# Fitting an antibody to a charged helical face of SWAP1

Lysine and arginine are awkward groups to cover: their charged tips need polar partners once water is displaced, while their stems suit nonpolar surroundings. This site on Arabidopsis thaliana SWAP1, a SURP RNA-binding domain protein, mixed them with acids and aromatic rings across a mostly helical surface.

Target sequence: LPADVAMELNGVLGNLNGTKESIKSAKIWFMQRSPFAPALAEALRDRVFAMDDSDRQMHIVYLANDILFDSLQRRTNLHEFDNEALAFRPILGSMLGRIYHFPQNKEENQSRLEKILQFWASKEVFDQDTISSLEKEMKSGP

Starting antibody Fv: VH: QVQLQESGPGLVKPSQTLSLTCTVSGYSFTDYYIHWVRQAPGQGLEWMGSINPSGGSTSYNQKFKDRLTISKDTSKNQVVLTMTNMDPVDTATYYCARELYFGEYYFDYWGHGTLVTVSS VL: DIVMTQTPLSLPVTPGEPASISCRASQSVSSYLAWYQQKPGQAPRLLIYDASNRATGIPPRFSGSGYGTDFTLTINNIESEDAAYYFCQQYDNWPYTFGEGTKVEIK

This is the structural model for those sequences.
């Protein structure tokens, strides 16, 4: 990940708060850097692991959700995952698992994460086999 | 069984401060953003602002930012709208509405609204 | 702010016939568009989300279509209970904005 893009990401995540405005702004920034999507997705996962605040961890999940939904709307072949879906698939299981087992707000966040997976299944962000794999990874732990 | 209920004064004098309360039940308070939307008589709906009840982050329509505060009381499942310096043009029905914290960016449940008249 | 323009503002209808309401956005909102029904003295009721998906419990005579800037709510086989105000709302960009509303009346 280039140093200037990494610095920009730190600024974007520093502005991320509990408002949907901040999440949408971060998503717009991310989508403008689509060639870096795999490295950026890994950086988001790494940031979730470094955080000790489950509210801030969930903001990053909401960001990932916003990115995946935007990229789904741009998908040219419904039978193939788009660039952002492919970038997030390898890191989502561990990212969600970190939050699923985090002690603060545990029951509330577990419910939220299960609803997000159901949402992704219902919108076909990922196929059912992928959703089942993500759910297994999430519940097994980081 | 999801319910949102607005309460507060029906009449406010010009220049005074309005305080409205949205009390919610039938769902987990922290799972949904609460928004305030108003509708002046014979006019369309106008979004005023919102609060994330998990953490208390707020967003305001710039039109209102200098006189609007949205706050919460988690122990009471309540969101409070406070608006200073009321003017007769602020006469409207005020609604609270909920929005899921992810993915679904529209308002699935609304309160019944409360009419606020600003008059001497 | 994204301006939402509804047409018509008043729509007299005959029971059993279809009706259509148009909503145009001043810039693209993709599919981030909802339709609401509001009867006098009642809260708005969500009909359609994401431009074309019916909300839970909404009869199939209501349908939505469109993408980008031009959206349509269609009510097939109008029933007398469908007399109400109808609003579109965009949720693509802040602030959220609403159409002016369309009053649907039974002739």
């Amino acid at each position: 990940l280039p140093a200037d893009v990494a610095m920009e990401l730190n600024g974007v995540l520093g502005n991320l708060n509990g408002t949907k405005e901040s999440i949408k702004s971060a998503k717009i920034w991310f989508m403008q850097r689509s060639p870096f999507a795999p490295a950026l997705a890994e950086a988001l996962r790494d940031r979730v692991f470094a955080m000790d605040d489950s509210d801030r961890q969930m903001h990053i999940v909401y960001l990932a959700n916003d990115i995946l939904f935007d990229s789904l709307q741009r998908r040219t072949n419904l039978h193939e995952f788009d660039n952002e879906a492919l970038a997030f698939r390898p890191i989502l299981g561990s990212m969600l698992g970190r939050i699923y087992h985090f002690p603060q707000n545990k029951e509330e966040n577990q419910s939220r994460l299960e609803k997000i997976l159901q949402f992704w299944a219902s919108k076909e962000v990922f196929d059912q086999d992928t959703i089942s794999s993500l759910e297994k990874e999430m519940k097994s732990g980081p | 069984q999801v319910q949102l209920q607005e309460s507060g004064p029906g009449l406010v004098k010009p220049s005074q401060t309005l305080s409205l309360t949205c009390t919610v039940s039938g769902y987990s308070f922290t799972d949904y953003y609460i928004h305030w939307v108003r509708q002046a008589p014979g006019q369309g709906l106008e979004w005023m602002g919102s609060i994330n009840p998990s953490g208390g982050s707020t967003s305001y329509n710039q039109k209102f930012k200098d006189r609007l505060t949205i706050s919460k009381d988690t122990s009471k499942n309540q969101v409070v709208l406070t608006m200073t310096n009321m003017d007769p043009v602020d006469t409207a029905t005020y609604y609270c509405a909920r929005e899921l914290y992810f993915g679904e960016y529209y308002f699935d449940y609304w309160g019944h609204g409360t009419l606020v008249t600003v008059s001497s | 702010d994204i301006v939402m323009t509804q047409t018509p503002l008043s729509l007299p209808v005959t029971p059993g016939e279809p009706a259509s309401i148009s909503c145009r956005a001043s810039q693209s909102v993709s599919s981030y568009l909802a339709w609401y029904q509001q009867k006098p003295g009642q809260a708005p009721r969500l009909l359609i989300y994401d431009a074309s998906n019916r909300a839970t419990g909404i009869p199939p005579r209501f349908s939505g279509s469109g993408y980008g800037t031009d959206f349509t709510l269609t009510i097939n086989n109008i029933e007398s209970e469908d007399a109400a105000y109808y609003f579109c709302q965009q949720y693509d960009n802040w602030p959220y904005t609403f159409g002016e509303g369309t009053k649907v009346e039974i002739k």

All structures and binding effects described here were computed, not measured. Numbering runs sequentially along each chain, not by an antibody scheme. Antibody residues are marked heavy or light, and all others belong to the target.

## The heavy CDR3 loop and its neighbors

The first variant changed heavy Glu99 to Asp and heavy Gly103 to Ser. The glutamate had formed a salt bridge with Lys20, and the glycine had grazed Asn65 and Phe119. The pair was computed to be slightly favorable and became the running best. The shorter acid kept the bridge, the serine rested against Phe119, and the backbone of heavy Phe102 gained a hydrogen bond to Asn65, suggesting a snugger loop.

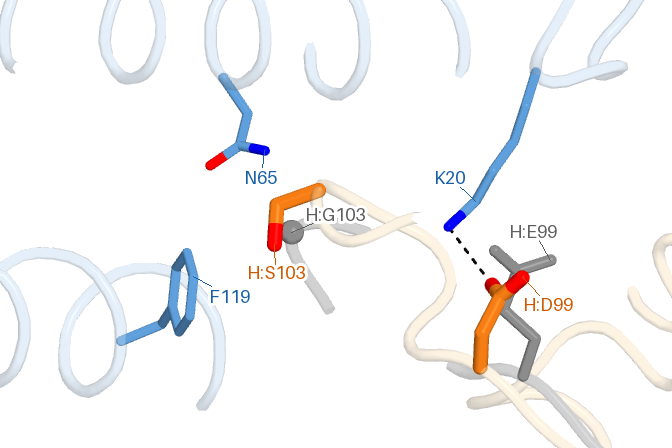
Heavy Glu99 to Asp and Gly103 to Ser near Lys20, Asn65 and Phe119, with old side chains gray, new ones orange and target residues blue. The close-ups each come from a single predicted structure, whose polar contacts are dashed; the text goes by what most predictions agree on, which may be fewer bonds.

Next came heavy Ser103 to Gly, beside Phe119, and heavy Glu104 to Pro, where the backbone bonded to Lys20. Predicted binding was essentially unchanged, so the running best stood. Proline kept that bond, and a new one from light Asp50 to Gln73 may have offset contacts lost by heavy Phe102.

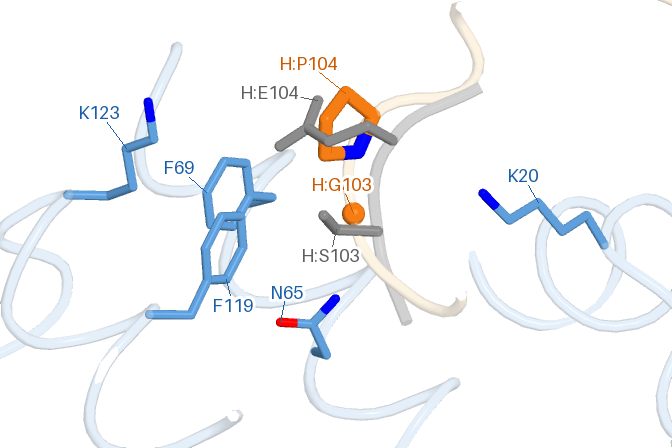
Heavy Ser103 to Gly and Glu104 to Pro near Lys20, Phe119 and Lys123.

Heavy Ser103 to Gly was then paired with light Tyr91 to Arg, replacing a ring that brushed Lys24. This was expected to reduce affinity and was dropped. The arginine found no steady partner, and heavy CDR3 lost backbone bonds to Asn65 and Lys20. Added positive charge may have been unwelcome near the lysines.

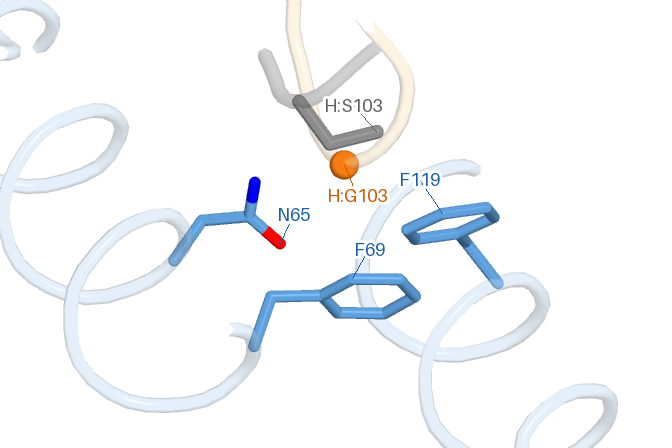
Heavy Ser103 to Gly near Asn65, Phe69 and Phe119.

The same glycine reversion accompanied heavy Tyr33 to Trp. The tyrosine had lain against Lys20 and hydrogen-bonded to the Gly18 backbone. The variant was computed to be unfavorable and was set aside. Tryptophan touched Thr19 and Lys20 but lost the bond, probably for want of the hydroxyl.

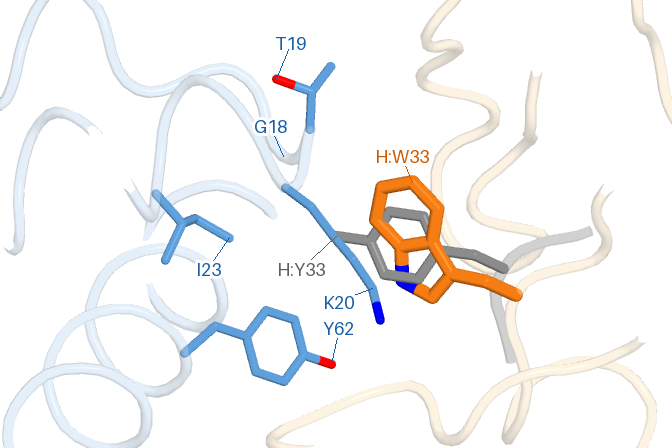
Heavy Tyr33 to Trp near Gly18, Thr19 and Lys20.

Another variant combined heavy Ser103 to Gly with heavy Ser50 to Asp, at a position without steady target contact. Predicted to boost binding slightly, it became the running best. The aspartate made no steady contact either, but heavy Glu104 bridged to Lys123 and light Trp94 reached Lys24, so any benefit from it was presumably indirect.

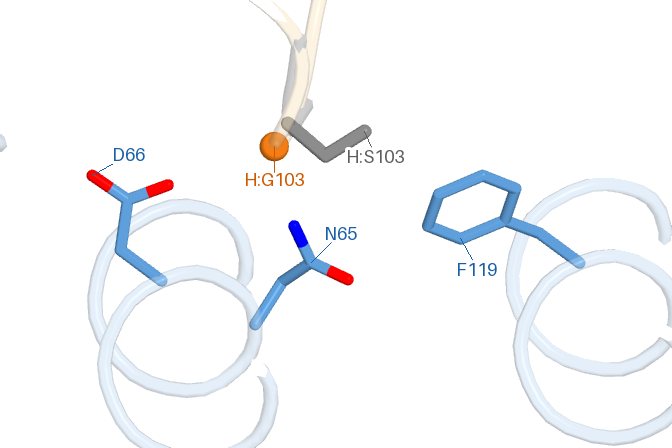
Heavy Ser103 to Gly near Asn65, Asp66 and Phe119.

Heavy Thr30 to Gln and heavy Phe102 to Thr followed. The original threonine had bonded to Glu108 and Arg112, while the ring had nestled among Tyr62, Asn65, Lys115, Ile116 and Phe119. Affinity was expected to fall, and neither mutation was kept. Heavy Gln30 retained only the backbone bond to Arg112, and heavy Thr102 only the Phe119 contact plus a backbone bond to Asn65. Underfilling that pocket probably contributed.

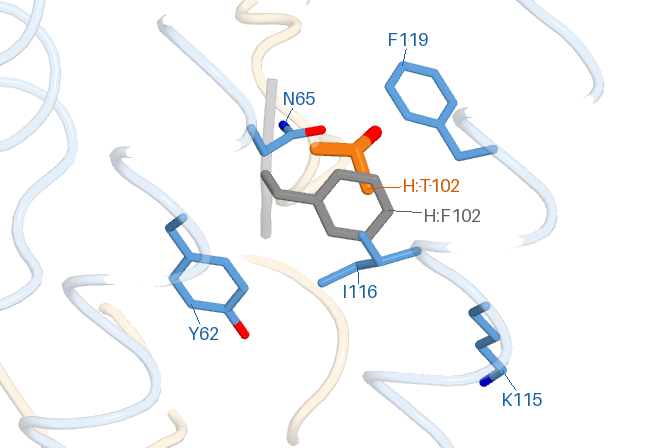
Heavy Phe102 to Thr among Tyr62, Asn65, Lys115, Ile116 and Phe119.

## Heavy CDR2 and light CDR3

Heavy Asp50 to Ser, Ser54 to Asp and Gly55 to Ser were made together. Of these, only heavy Ser54 had held a steady contact, a hydrogen bond to Arg112. The variant was computed to be strongly unfavorable and was discarded. The antibody could not be placed reliably, so contacts could not explain the loss.

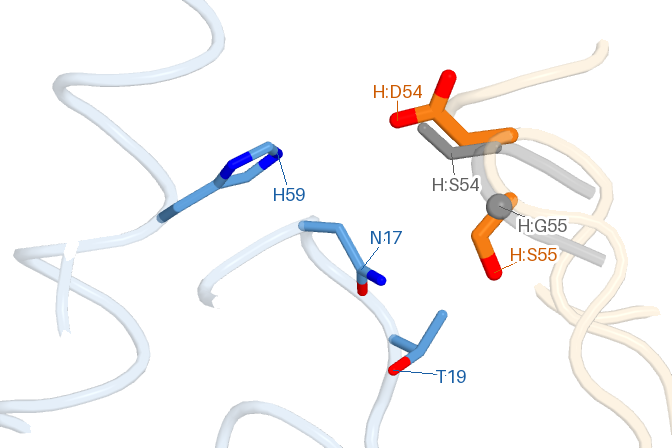
Heavy Ser54 to Asp and Gly55 to Ser near Asn17, Thr19 and His59, with the old binder laid onto the new pose.

Heavy Asp50 to Ser next came with light Trp94 to Tyr, where the indole had spanned Lys20, Glu21 and Lys24. This was predicted to diminish binding, leaving the running best in place. Tyrosine touched only Glu21, which suggested a cost to uncovering the lysines.

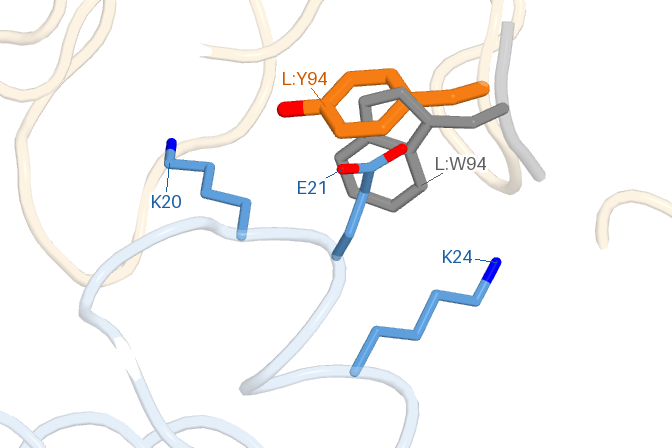
Light Trp94 to Tyr near Lys20, Glu21 and Lys24.

Light Trp94 to Leu replaced the same indole, again with heavy Asp50 to Ser. It too was expected to reduce affinity and was not retained. Leucine likewise reached only Glu21, although in both variants the reversion could have shared the blame.

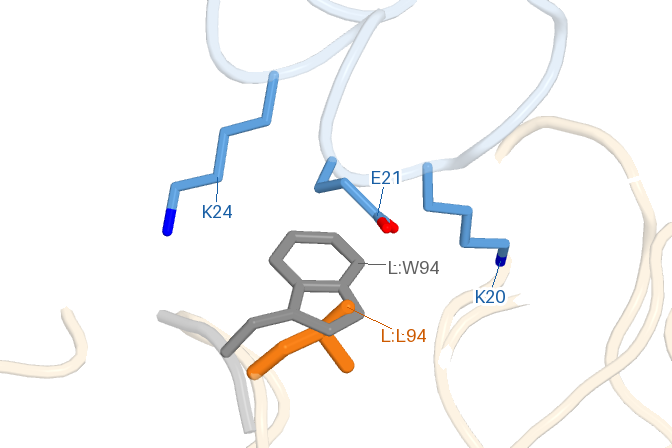
Light Trp94 to Leu near Lys20, Glu21 and Lys24.

## Around Phe119 and the Gly18 loop

Heavy Asp50 to Ser was then joined by heavy Leu100 to Tyr. The leucine had offered Lys20 only a backbone hydrogen bond. The result was computed to be slightly favorable, giving a new running best. Tyrosine kept the bond and leaned on Phe119, while heavy Tyr101 bonded to Tyr62, perhaps just outweighing a lost bridge from heavy Asp31 to Arg112.

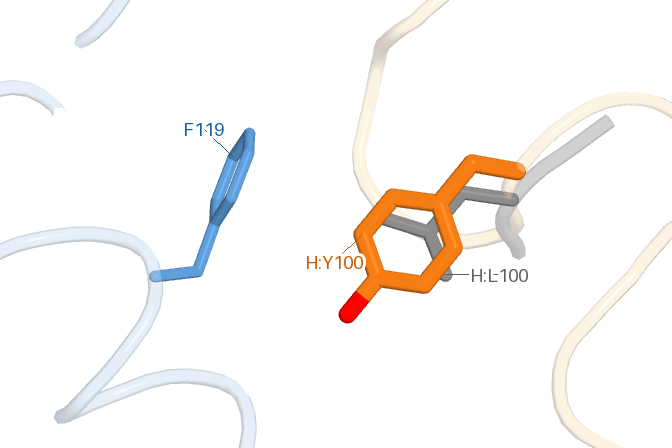
Heavy Leu100 to Tyr beside Phe119.

Heavy Tyr100 to Leu and heavy Glu104 to Gln altered two residues that both touched Phe119 and bonded to Lys20 through their backbones. Expected affinity hardly moved, and the running best stayed. Both backbone bonds survived. The Phe119 contacts went, possibly balanced by the restored Arg112 bridge and new light-chain bonds to Gln73.

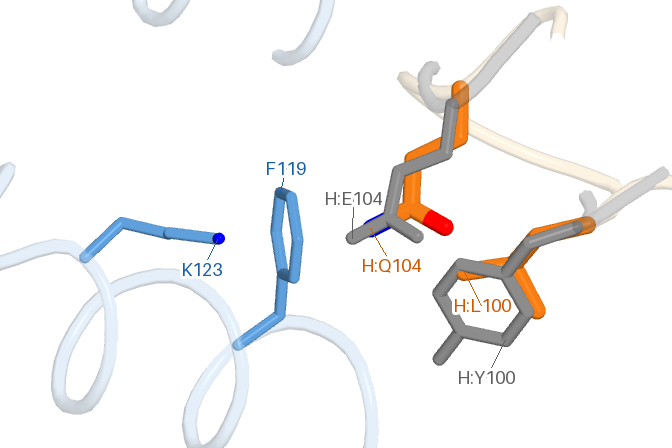
Heavy Tyr100 to Leu and Glu104 to Gln near Phe119 and Lys123.

Heavy Tyr100 to Leu was also tried with heavy Ser57 to Asp, where the serine had touched Gly18 and bonded to the Asn17 backbone. This variant was predicted to boost binding and became the running best. The aspartate lay against both residues and bonded to the Gly18 backbone, and heavy Asp31 regained Arg112. A closer fit to the target loop plausibly helped.

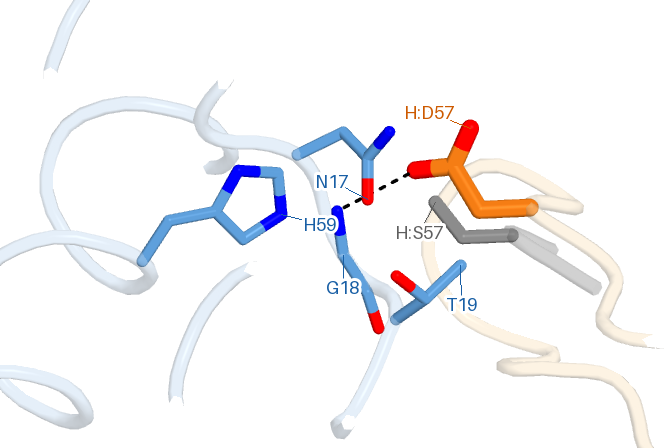
Heavy Ser57 to Asp near Asn17, Gly18 and Thr19.

At that loop contact, heavy Asp57 to Ser was combined with heavy Tyr106 to Pro, whose tyrosine had no steady target partner. The pair was expected to reduce affinity greatly and was dropped. Serine returned to the Asn17 backbone, and proline made no steady contact. Heavy Glu104 lost Lys20 and Phe119, and heavy Tyr105 lost Lys20, as though proline had distorted the base of CDR3.

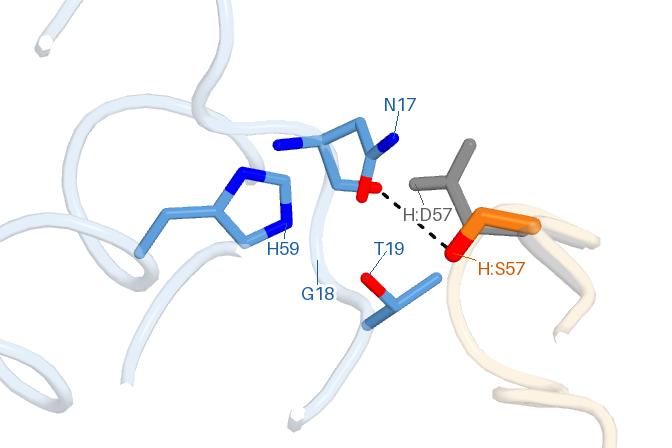
Heavy Asp57 to Ser near Asn17, Gly18 and Thr19.

## The Glu108 patch and the rim

A broader variant changed heavy Ser28 to Asp, Ser54 to Arg, Tyr101 to Phe and Glu104 to Gln, plus light Trp94 to Phe. In the heavy chain, Ser28 had lacked steady contact and Ser54 had skimmed target Asp55 and Arg112. Heavy Tyr101 had met Tyr62, heavy Glu104 had met Lys20 and Phe119, and light Trp94 had covered Lys20, Glu21 and Lys24. The set was computed to be favorable and was carried forward.

Heavy Arg54 formed salt bridges with Asp55 and Glu108 and bonded to Asn109, despite lying near Arg112. Heavy Phe101 added Arg112, Lys115 and Ile116 to its neighbors. Heavy Asp28 stayed unpaired, heavy Gln104 kept the backbone bond, and light Phe94 still covered Lys20 and Glu21. Charge pairing and fuller packing were likely contributors, but no mutation could be credited alone.

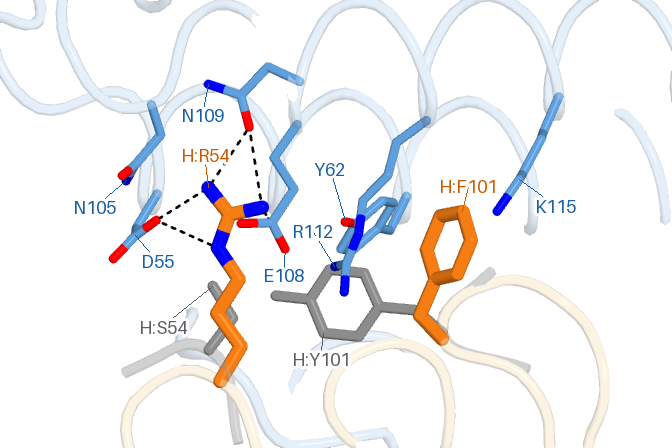
Heavy Ser54 to Arg and Tyr101 to Phe near Asp55, Tyr62, Glu108 and Arg112.

Heavy Asp57 to Gln and light Asp92 to Glu replaced one acid bonded to the Gly18 backbone and another in glancing contact with Lys24. Expected to enhance affinity, the pair entered the running best. Glutamine rested against Asn17 and Gly18 without the hydrogen bond, and glutamate only brushed Lys24, Lys27 and Ile28. These contacts did not clearly explain the gain.

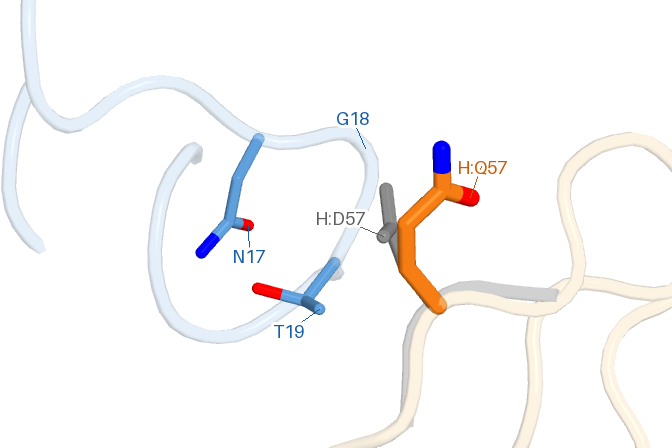
Heavy Asp57 to Gln near Asn17, Gly18 and Thr19.

## The whole interface

That last variant was the overall best, with a confidently modelled interface and far stronger predicted binding than the start. It carried heavy Asp28, Arg54, Gln57, Asp99, Phe101 and Gln104, with light Glu92 and Phe94.

Final sequences: VH: QVQLQESGPGLVKPSQTLSLTCTVSGYDFTDYYIHWVRQAPGQGLEWMGSINPRGGQTSYNQKFKDRLTISKDTSKNQVVLTMTNMDPVDTATYYCARDLFFGQYYFDYWGHGTLVTVSS VL: DIVMTQTPLSLPVTPGEPASISCRASQSVSSYLAWYQQKPGQAPRLLIYDASNRATGIPPRFSGSGYGTDFTLTINNIESEDAAYYFCQQYENFPYTFGEGTKVEIK

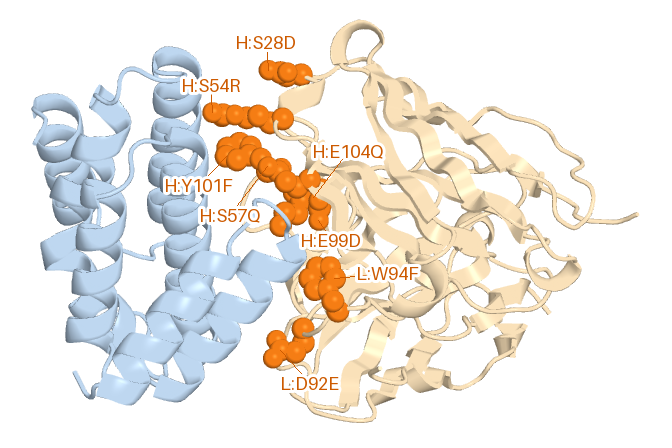
The final complex, with the target pale blue, the binder pale orange and side chains differing from the start as orange spheres.

The predictions favored aromatic rings at heavy 101 and 102 against the patch around Tyr62 and Phe119. They also favored enclosing Lys20 with an acid at heavy 99, CDR3 backbone bonds, tyrosines at heavy 33 and 105, and Trp or Phe at light 94. Charge was best matched locally, with heavy Asp31 facing Arg112 and Lys115, and heavy Arg54 facing Asp55 and Glu108. Asp or Gln at heavy 57 suited the Gly18 loop.

The warnings were less specific, since every variant combined mutations. Within that limit, the predictions argued against Thr at heavy 102 with Gln at heavy 30, Trp at heavy 33, Arg at light 91, and Tyr or Leu at light 94. They weighed most heavily against Pro at heavy 106 and the pairing of heavy Asp54 with heavy Ser55.